Reshaping a nanobody against an OmpR/PhoB-type domain

An aspartate sits at the end of a short strand, just before a helix, and offers a binder both its carboxylate and its backbone for hydrogen bonding. It belongs to the target, an OmpR/PhoB-type domain-containing protein from an unclassified Leptolyngbya, and the sequence shown may be just one domain. The binder is a 123-residue nanobody. All structures and binding outcomes here are computed, not measured.

Target sequence: MARQARSETLMLEDLFLKSGRSTIVDYQTMKDCVGIDLREKRYLMRSVKRRLWNLHQICVSPVQDKGYYIHG

Starting nanobody: QVQLVETGGGLVQAGGSLRLSCAASGSTISSYNMGWFRQAPGKEREFVATINARGDLTYYADSVKGRFTISRDNGKNMVYLQMHSLKPEDTAIYYCAAARFYLGRDSSMYDYWGQGTQVTVSS

Predicted complex (target, then binder):
Amino acid sequence: MARQARSETLMLEDLFLKSGRSTIVDYQTMKDCVGIDLREKRYLMRSVKRRLWNLHQICVSPVQDKGYYIHG
Amino acid sequence: QVQLVETGGGLVQAGGSLRLSCAASGSTISSYNMGWFRQAPGKEREFVATINARGDLTYYADSVKGRFTISRDNGKNMVYLQMHSLKPEDTAIYYCAAARFYLGRDSSMYDYWGQGTQVTVSS
Repeated sequence: MARQARSETLMLEDLFLKSGRSTIVDYQTMKDCVGIDLREKRYLMRSVKRRLWNLHQICVSPVQDKGYYIHG
Repeated sequence: QVQLVETGGGLVQAGGSLRLSCAASGSTISSYNMGWFRQAPGKEREFVATINARGDLTYYADSVKGRFTISRDNGKNMVYLQMHSLKPEDTAIYYCAAARFYLGRDSSMYDYWGQGTQVTVSS
């Protein structure tokens, strides 16, 4: 039985899907999306990264002081 | 490479509306995230709005939210900025910019820039 994901997780997942591969999405864009500065609540990115990989085969990683890079 | 040319600037009364257009040539912009920036005299260039390549994500500076709308027509290789409820503080040169690998507010991350179009809002 699958667990329900947080709405913030789903919103960030959608943001990364729509931003496209080989792209940096800056932290302010992420904050505009979910109302949270992800540098302050890094634990949210754990579930986002797991879902992106498991469901879409997308890998993301942080870029110091800029945001998250979506690997191509 | 991509060449960008802004049009539609001019003189408008406070409270008025104006639509800026950005025509791209040289390559299609369908794979580019696009942005509008502006620079008033004596001030640093500031972010106005951005739209992703597909056109389904938009983000705005707080100072323009609810008044400005960014859009794109990839078939015509065009980006637009619809401006409503204009204020004297919106007076600036407006620039269209393109970034292939960045969705955000940092002007240094944009690879191609237009020459700008002047918007002047009179009180």

Numbering is sequential along each chain, not by an antibody convention. The aspartate is the target's D26. The nanobody's CDR3 runs beside it, pairing backbone to backbone with target I24 and D26 and making salt bridges to D32 and K66. CDR2 lies against the target's helical residues L15, K18, T29 and D32. Each trial makes one substitution in the incumbent, the best design so far.

Trial 1 makes L103Q in CDR3, which in terms of predicted binding is a large step backward from the starting design. L103 hydrogen-bonds through its backbone to target I24 and D26, whereas the glutamine variant cannot be placed on the target with confidence. Glutamine has the same backbone groups, so the leucine side chain presumably matters too. Leucine stays.

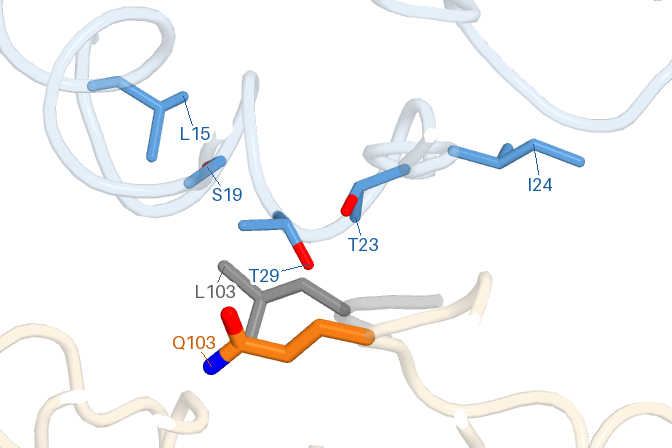
L103Q beside target L15, S19, T23, I24 and T29, with the old side chain gray, the new one orange and the target's residues blue. These views use one predicted model apiece and draw its polar contacts as dashes; the description keeps to bonds found in a majority of the models.

In trial 2, the binder carrying Y59F in CDR2 shows a predicted gain in affinity. The tyrosine rests against target L15, T29 and D32. Phenylalanine keeps all three and reaches C33, while the binder's L103 gains packing and a backbone hydrogen bond with target T29. The hydroxyl made no hydrogen bond to the target, and removing it may let both loops settle closer. This variant becomes the incumbent.

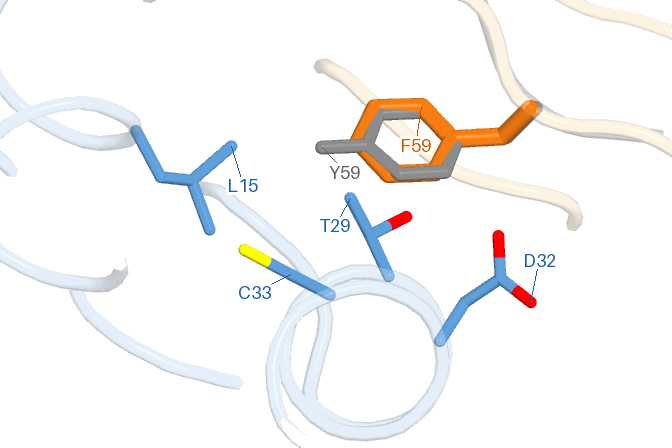
Y59F with target L15, T29, D32 and C33.

Trial 3 puts L57I into CDR2, and expected affinity falls sharply. Both isomers lie against target L15 and K18, although the binder's L103 loses its backbone hydrogen bond to T29. Isoleucine branches closer to the backbone and may shift the loop, but so small a change in contacts hardly explains so large a loss. L57 is retained.

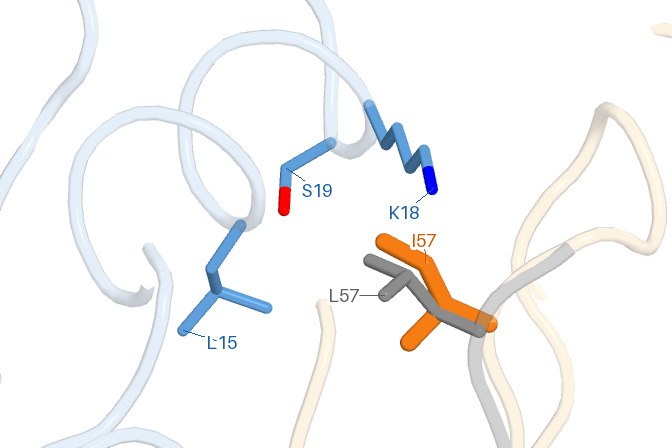
L57I with target L15, K18 and S19.

The F101G variant of trial 4 is predicted to bind better than the incumbent. This CDR3 phenylalanine leans on target S22 and makes a backbone hydrogen bond with I24. Glycine gives up the side-chain contact and keeps the bond. A small polar serine offers an aromatic ring little, and glycine's flexibility may ease the pairing of the two backbones. The incumbent now carries Y59F/F101G.

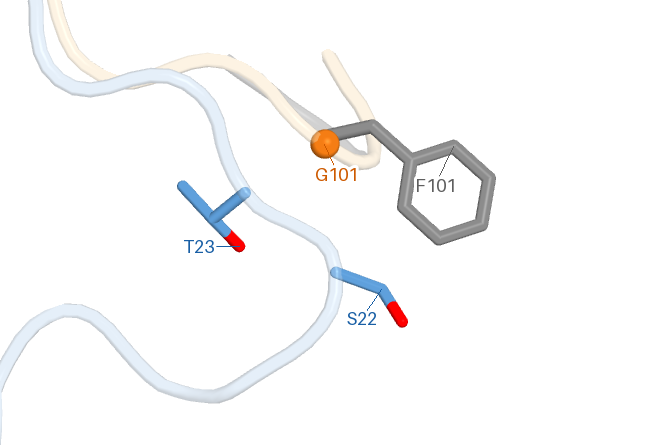
F101G with target S22 and T23.

Trial 5 tests Y102A in CDR3, a major setback for modelled binding. The tyrosine covers target I24 and D26 and hydrogen-bonds to D26, while alanine only grazes T23 and I24. The surroundings rearrange: binder L103, D106 and M109 find new contacts with target S19, D26 and I24 respectively, but L57 leaves L15 and L103 loses its bond to T29. The new contacts apparently cannot replace a side chain that supplies both a broad surface and a polar partner for the aspartate. Y102 stays.

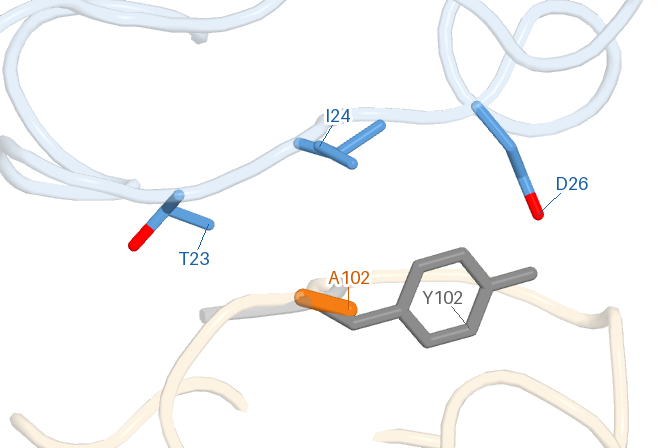
Y102A with target T23, I24 and D26.

With L103H, in trial 6, the binder shows a loss of predicted affinity. Histidine preserves the backbone bonds to target I24 and D26, and it both touches and hydrogen-bonds to S19. However, it gives up leucine's packing and backbone bond with T29. A new hydrogen bond need not be a net gain, and this polar ring seems to fit less well than a compact aliphatic group. The incumbent is unchanged.

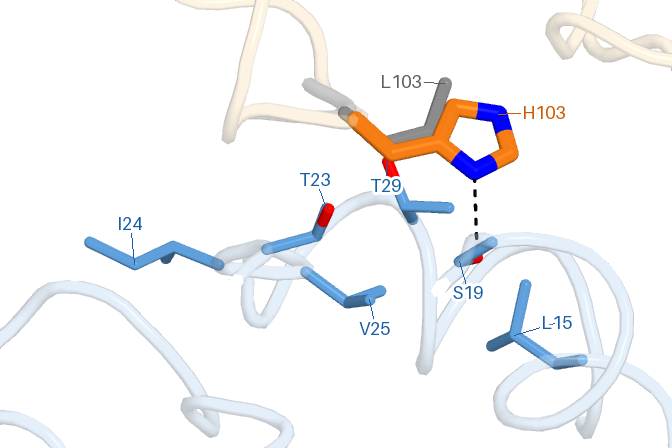
L103H with target L15, S19, T23, I24, V25 and T29.

Once L103W is in the sequence, in trial 7, computed affinity is much lower. Tryptophan also keeps the backbone bonds to target I24 and D26, but it lies against L15 and S19 and loses both interactions with T29. Taken with glutamine and histidine, this suggests that the position needs a particular size and shape as well as hydrophobicity. Leucine remains.

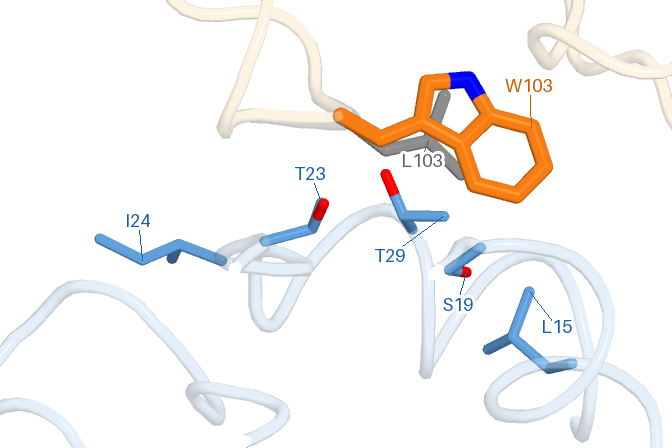
L103W with target L15, S19, T23, I24 and T29.

The D56Q variant of trial 8 is expected to bind about as well as the incumbent. Aspartate and glutamine at this CDR2 position both rest against target K18. The aspartate forms no salt bridge with that lysine, which may be why its charge can go at no evident cost. The substitution is not carried forward.

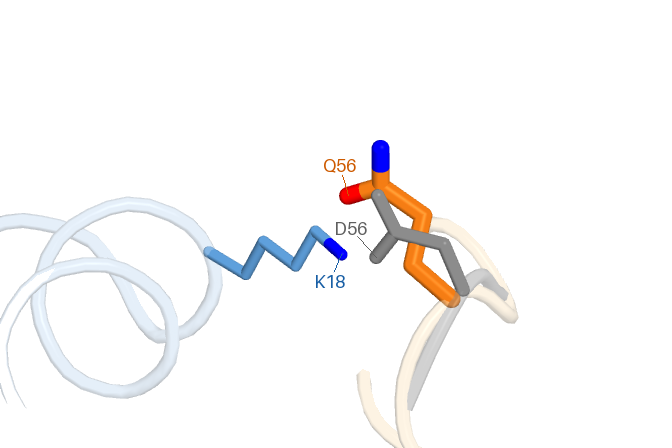
D56Q with target K18.

Trial 9 makes S31T in CDR1, neither a gain nor a loss in predicted binding. Neither residue keeps up a contact with the target, so the added methyl group has no obvious way to contribute. The incumbent keeps serine.

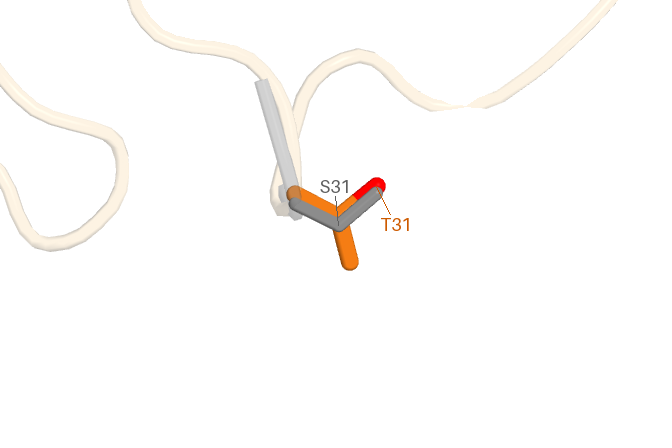
S31T, with no target residue close enough to be drawn.

In trial 10, the binder carrying F59T shows essentially no change in modelled affinity. Phenylalanine in the incumbent touches target L15, T29 and D32, and threonine retains only D32. The binder's L103 gains contact with target S19 and loses its backbone bond to T29. Evidently neither that bond nor an aromatic ring at 59 is indispensable. With nothing gained, F59 stays.

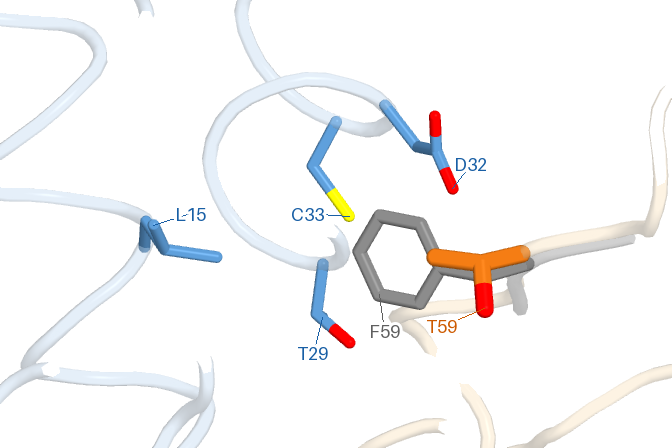
F59T with target L15, T29, D32 and C33.

Trial 11 introduces D56Y, and predicted affinity goes down. Aspartate sits against target K18, but tyrosine hardly reaches it. Since glutamine holds that contact and is tolerated, the likelier cause is the poor fit of a bulky ring, not the missing charge. D56 is kept.

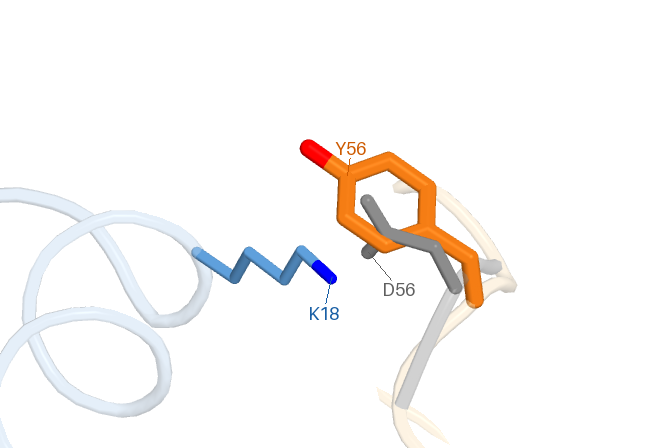
D56Y with target K18.

The G104L variant of trial 12 is predicted to bind far worse. This CDR3 glycine only brushes target D26 and T29, yet with leucine no reliable bound structure emerges. Glycine lies between binder L103 and R105, both hydrogen-bonded through their backbones to target D26. There may be no room for a large side chain, or the loop may need a bend that glycine makes easily. G104 stays.

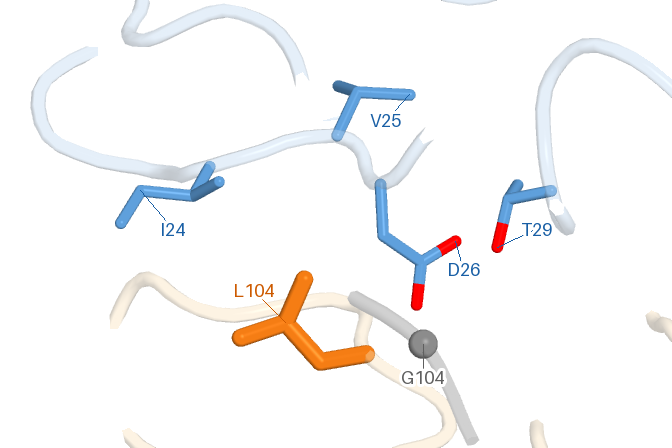
G104L with target I24, V25, D26 and T29.

Trial 13 tests R54W in CDR2, a step backward in computed binding. Arginine makes only glancing contact with target K18. Tryptophan settles against K18 and G20, and the binder's L103 additionally meets S19. The contacts grow, so they do not explain the loss, and arginine is retained.

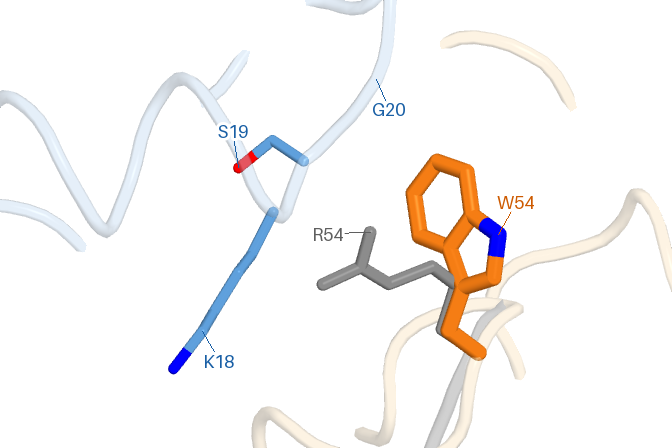
R54W with target K18, S19 and G20.

With L103P, in trial 14, the binder shows a steep loss of expected affinity. Leucine's backbone bonds to target I24, D26 and T29 give way to a complex that cannot be modelled with confidence. Proline has no amide hydrogen to donate and restricts the backbone, so it is a poor match for strand pairing. The incumbent stands.

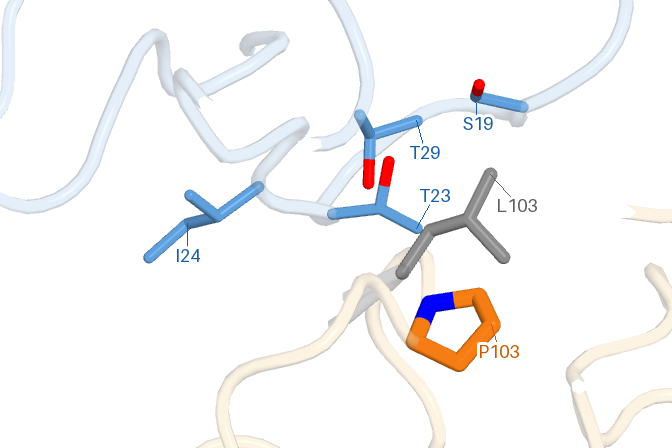
L103P with target S19, T23, I24 and T29.

Once F59I is in place, in trial 15, predicted affinity is far lower. Isoleucine keeps phenylalanine's contacts with target T29 and D32, adds C33 and loses L15, while the binder's L103 picks up S19. Threonine also loses L15 and also branches near the backbone, yet it is tolerated, so neither feature alone accounts for the drop. The contacts leave this result unexplained, and F59 remains.

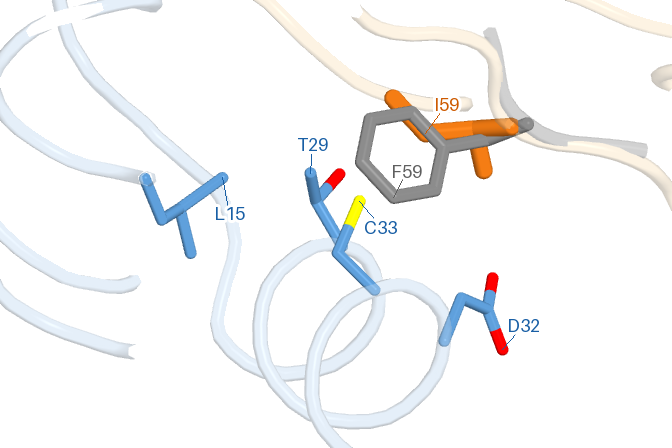
F59I with target L15, T29, D32 and C33.

The A99V variant of trial 16 is predicted to bind better than the incumbent. Neither alanine nor valine at this CDR3 position holds a lasting contact with the target. The larger side chain might brace the loop from within the nanobody, though the interface contacts offer no evidence of that. The substitution is carried forward.

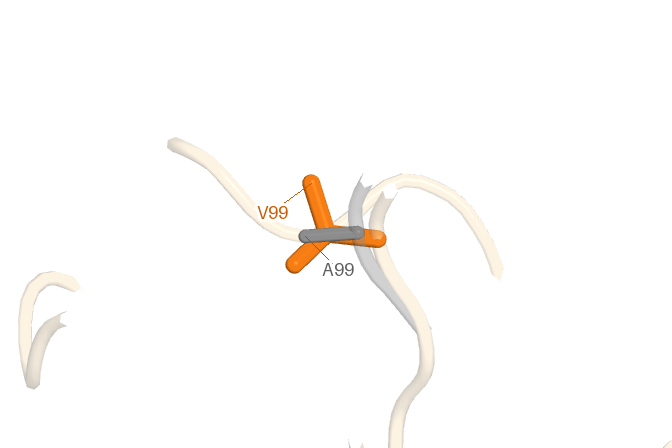
A99V, with no target residue near enough to be drawn.

The best design overall carries Y59F/A99V/F101G. It is predicted to bind far better than the starting nanobody, and its interface is modelled with confidence.

Final nanobody: QVQLVETGGGLVQAGGSLRLSCAASGSTISSYNMGWFRQAPGKEREFVATINARGDLTFYADSVKGRFTISRDNGKNMVYLQMHSLKPEDTAIYYCAAVRGYLGRDSSMYDYWGQGTQVTVSS

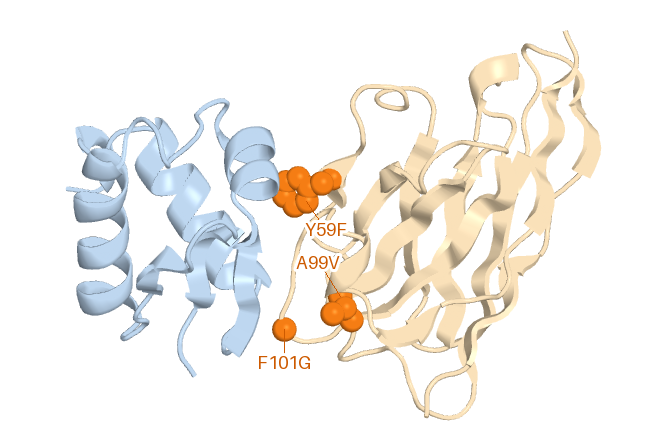
The whole final complex, with the target pale blue, the binder pale orange and the side chains that differ from the start shown as orange spheres.

Against this target, the predictions favor a CDR3 whose backbone, at positions 101, 103 and 105, pairs with the strand at I24 and D26. Glycine serves better than phenylalanine at 101, and tyrosine at 102 supplies both packing and a hydrogen bond to target D26. Leucine at 103, against target T29, outperforms the polar, aromatic and proline replacements tried. Glycine is preferred to leucine at 104, and valine to alanine at 99. The binder's R105 and D106 form salt bridges with target D32 and K66, and its N52 bonds to the backbone of K18, although none of these three is varied.

In CDR2, the predictions favor leucine at 57 against target L15 and K18, and phenylalanine at 59, where threonine does about as well. Position 56 accepts a polar side chain of modest size, aspartate or glutamine. They argue against isoleucine at 57 or 59, bulky aromatics at 54 or 56, trimming 102 to alanine, and crowding or stiffening the stretch of CDR3 that lies along the target's strand.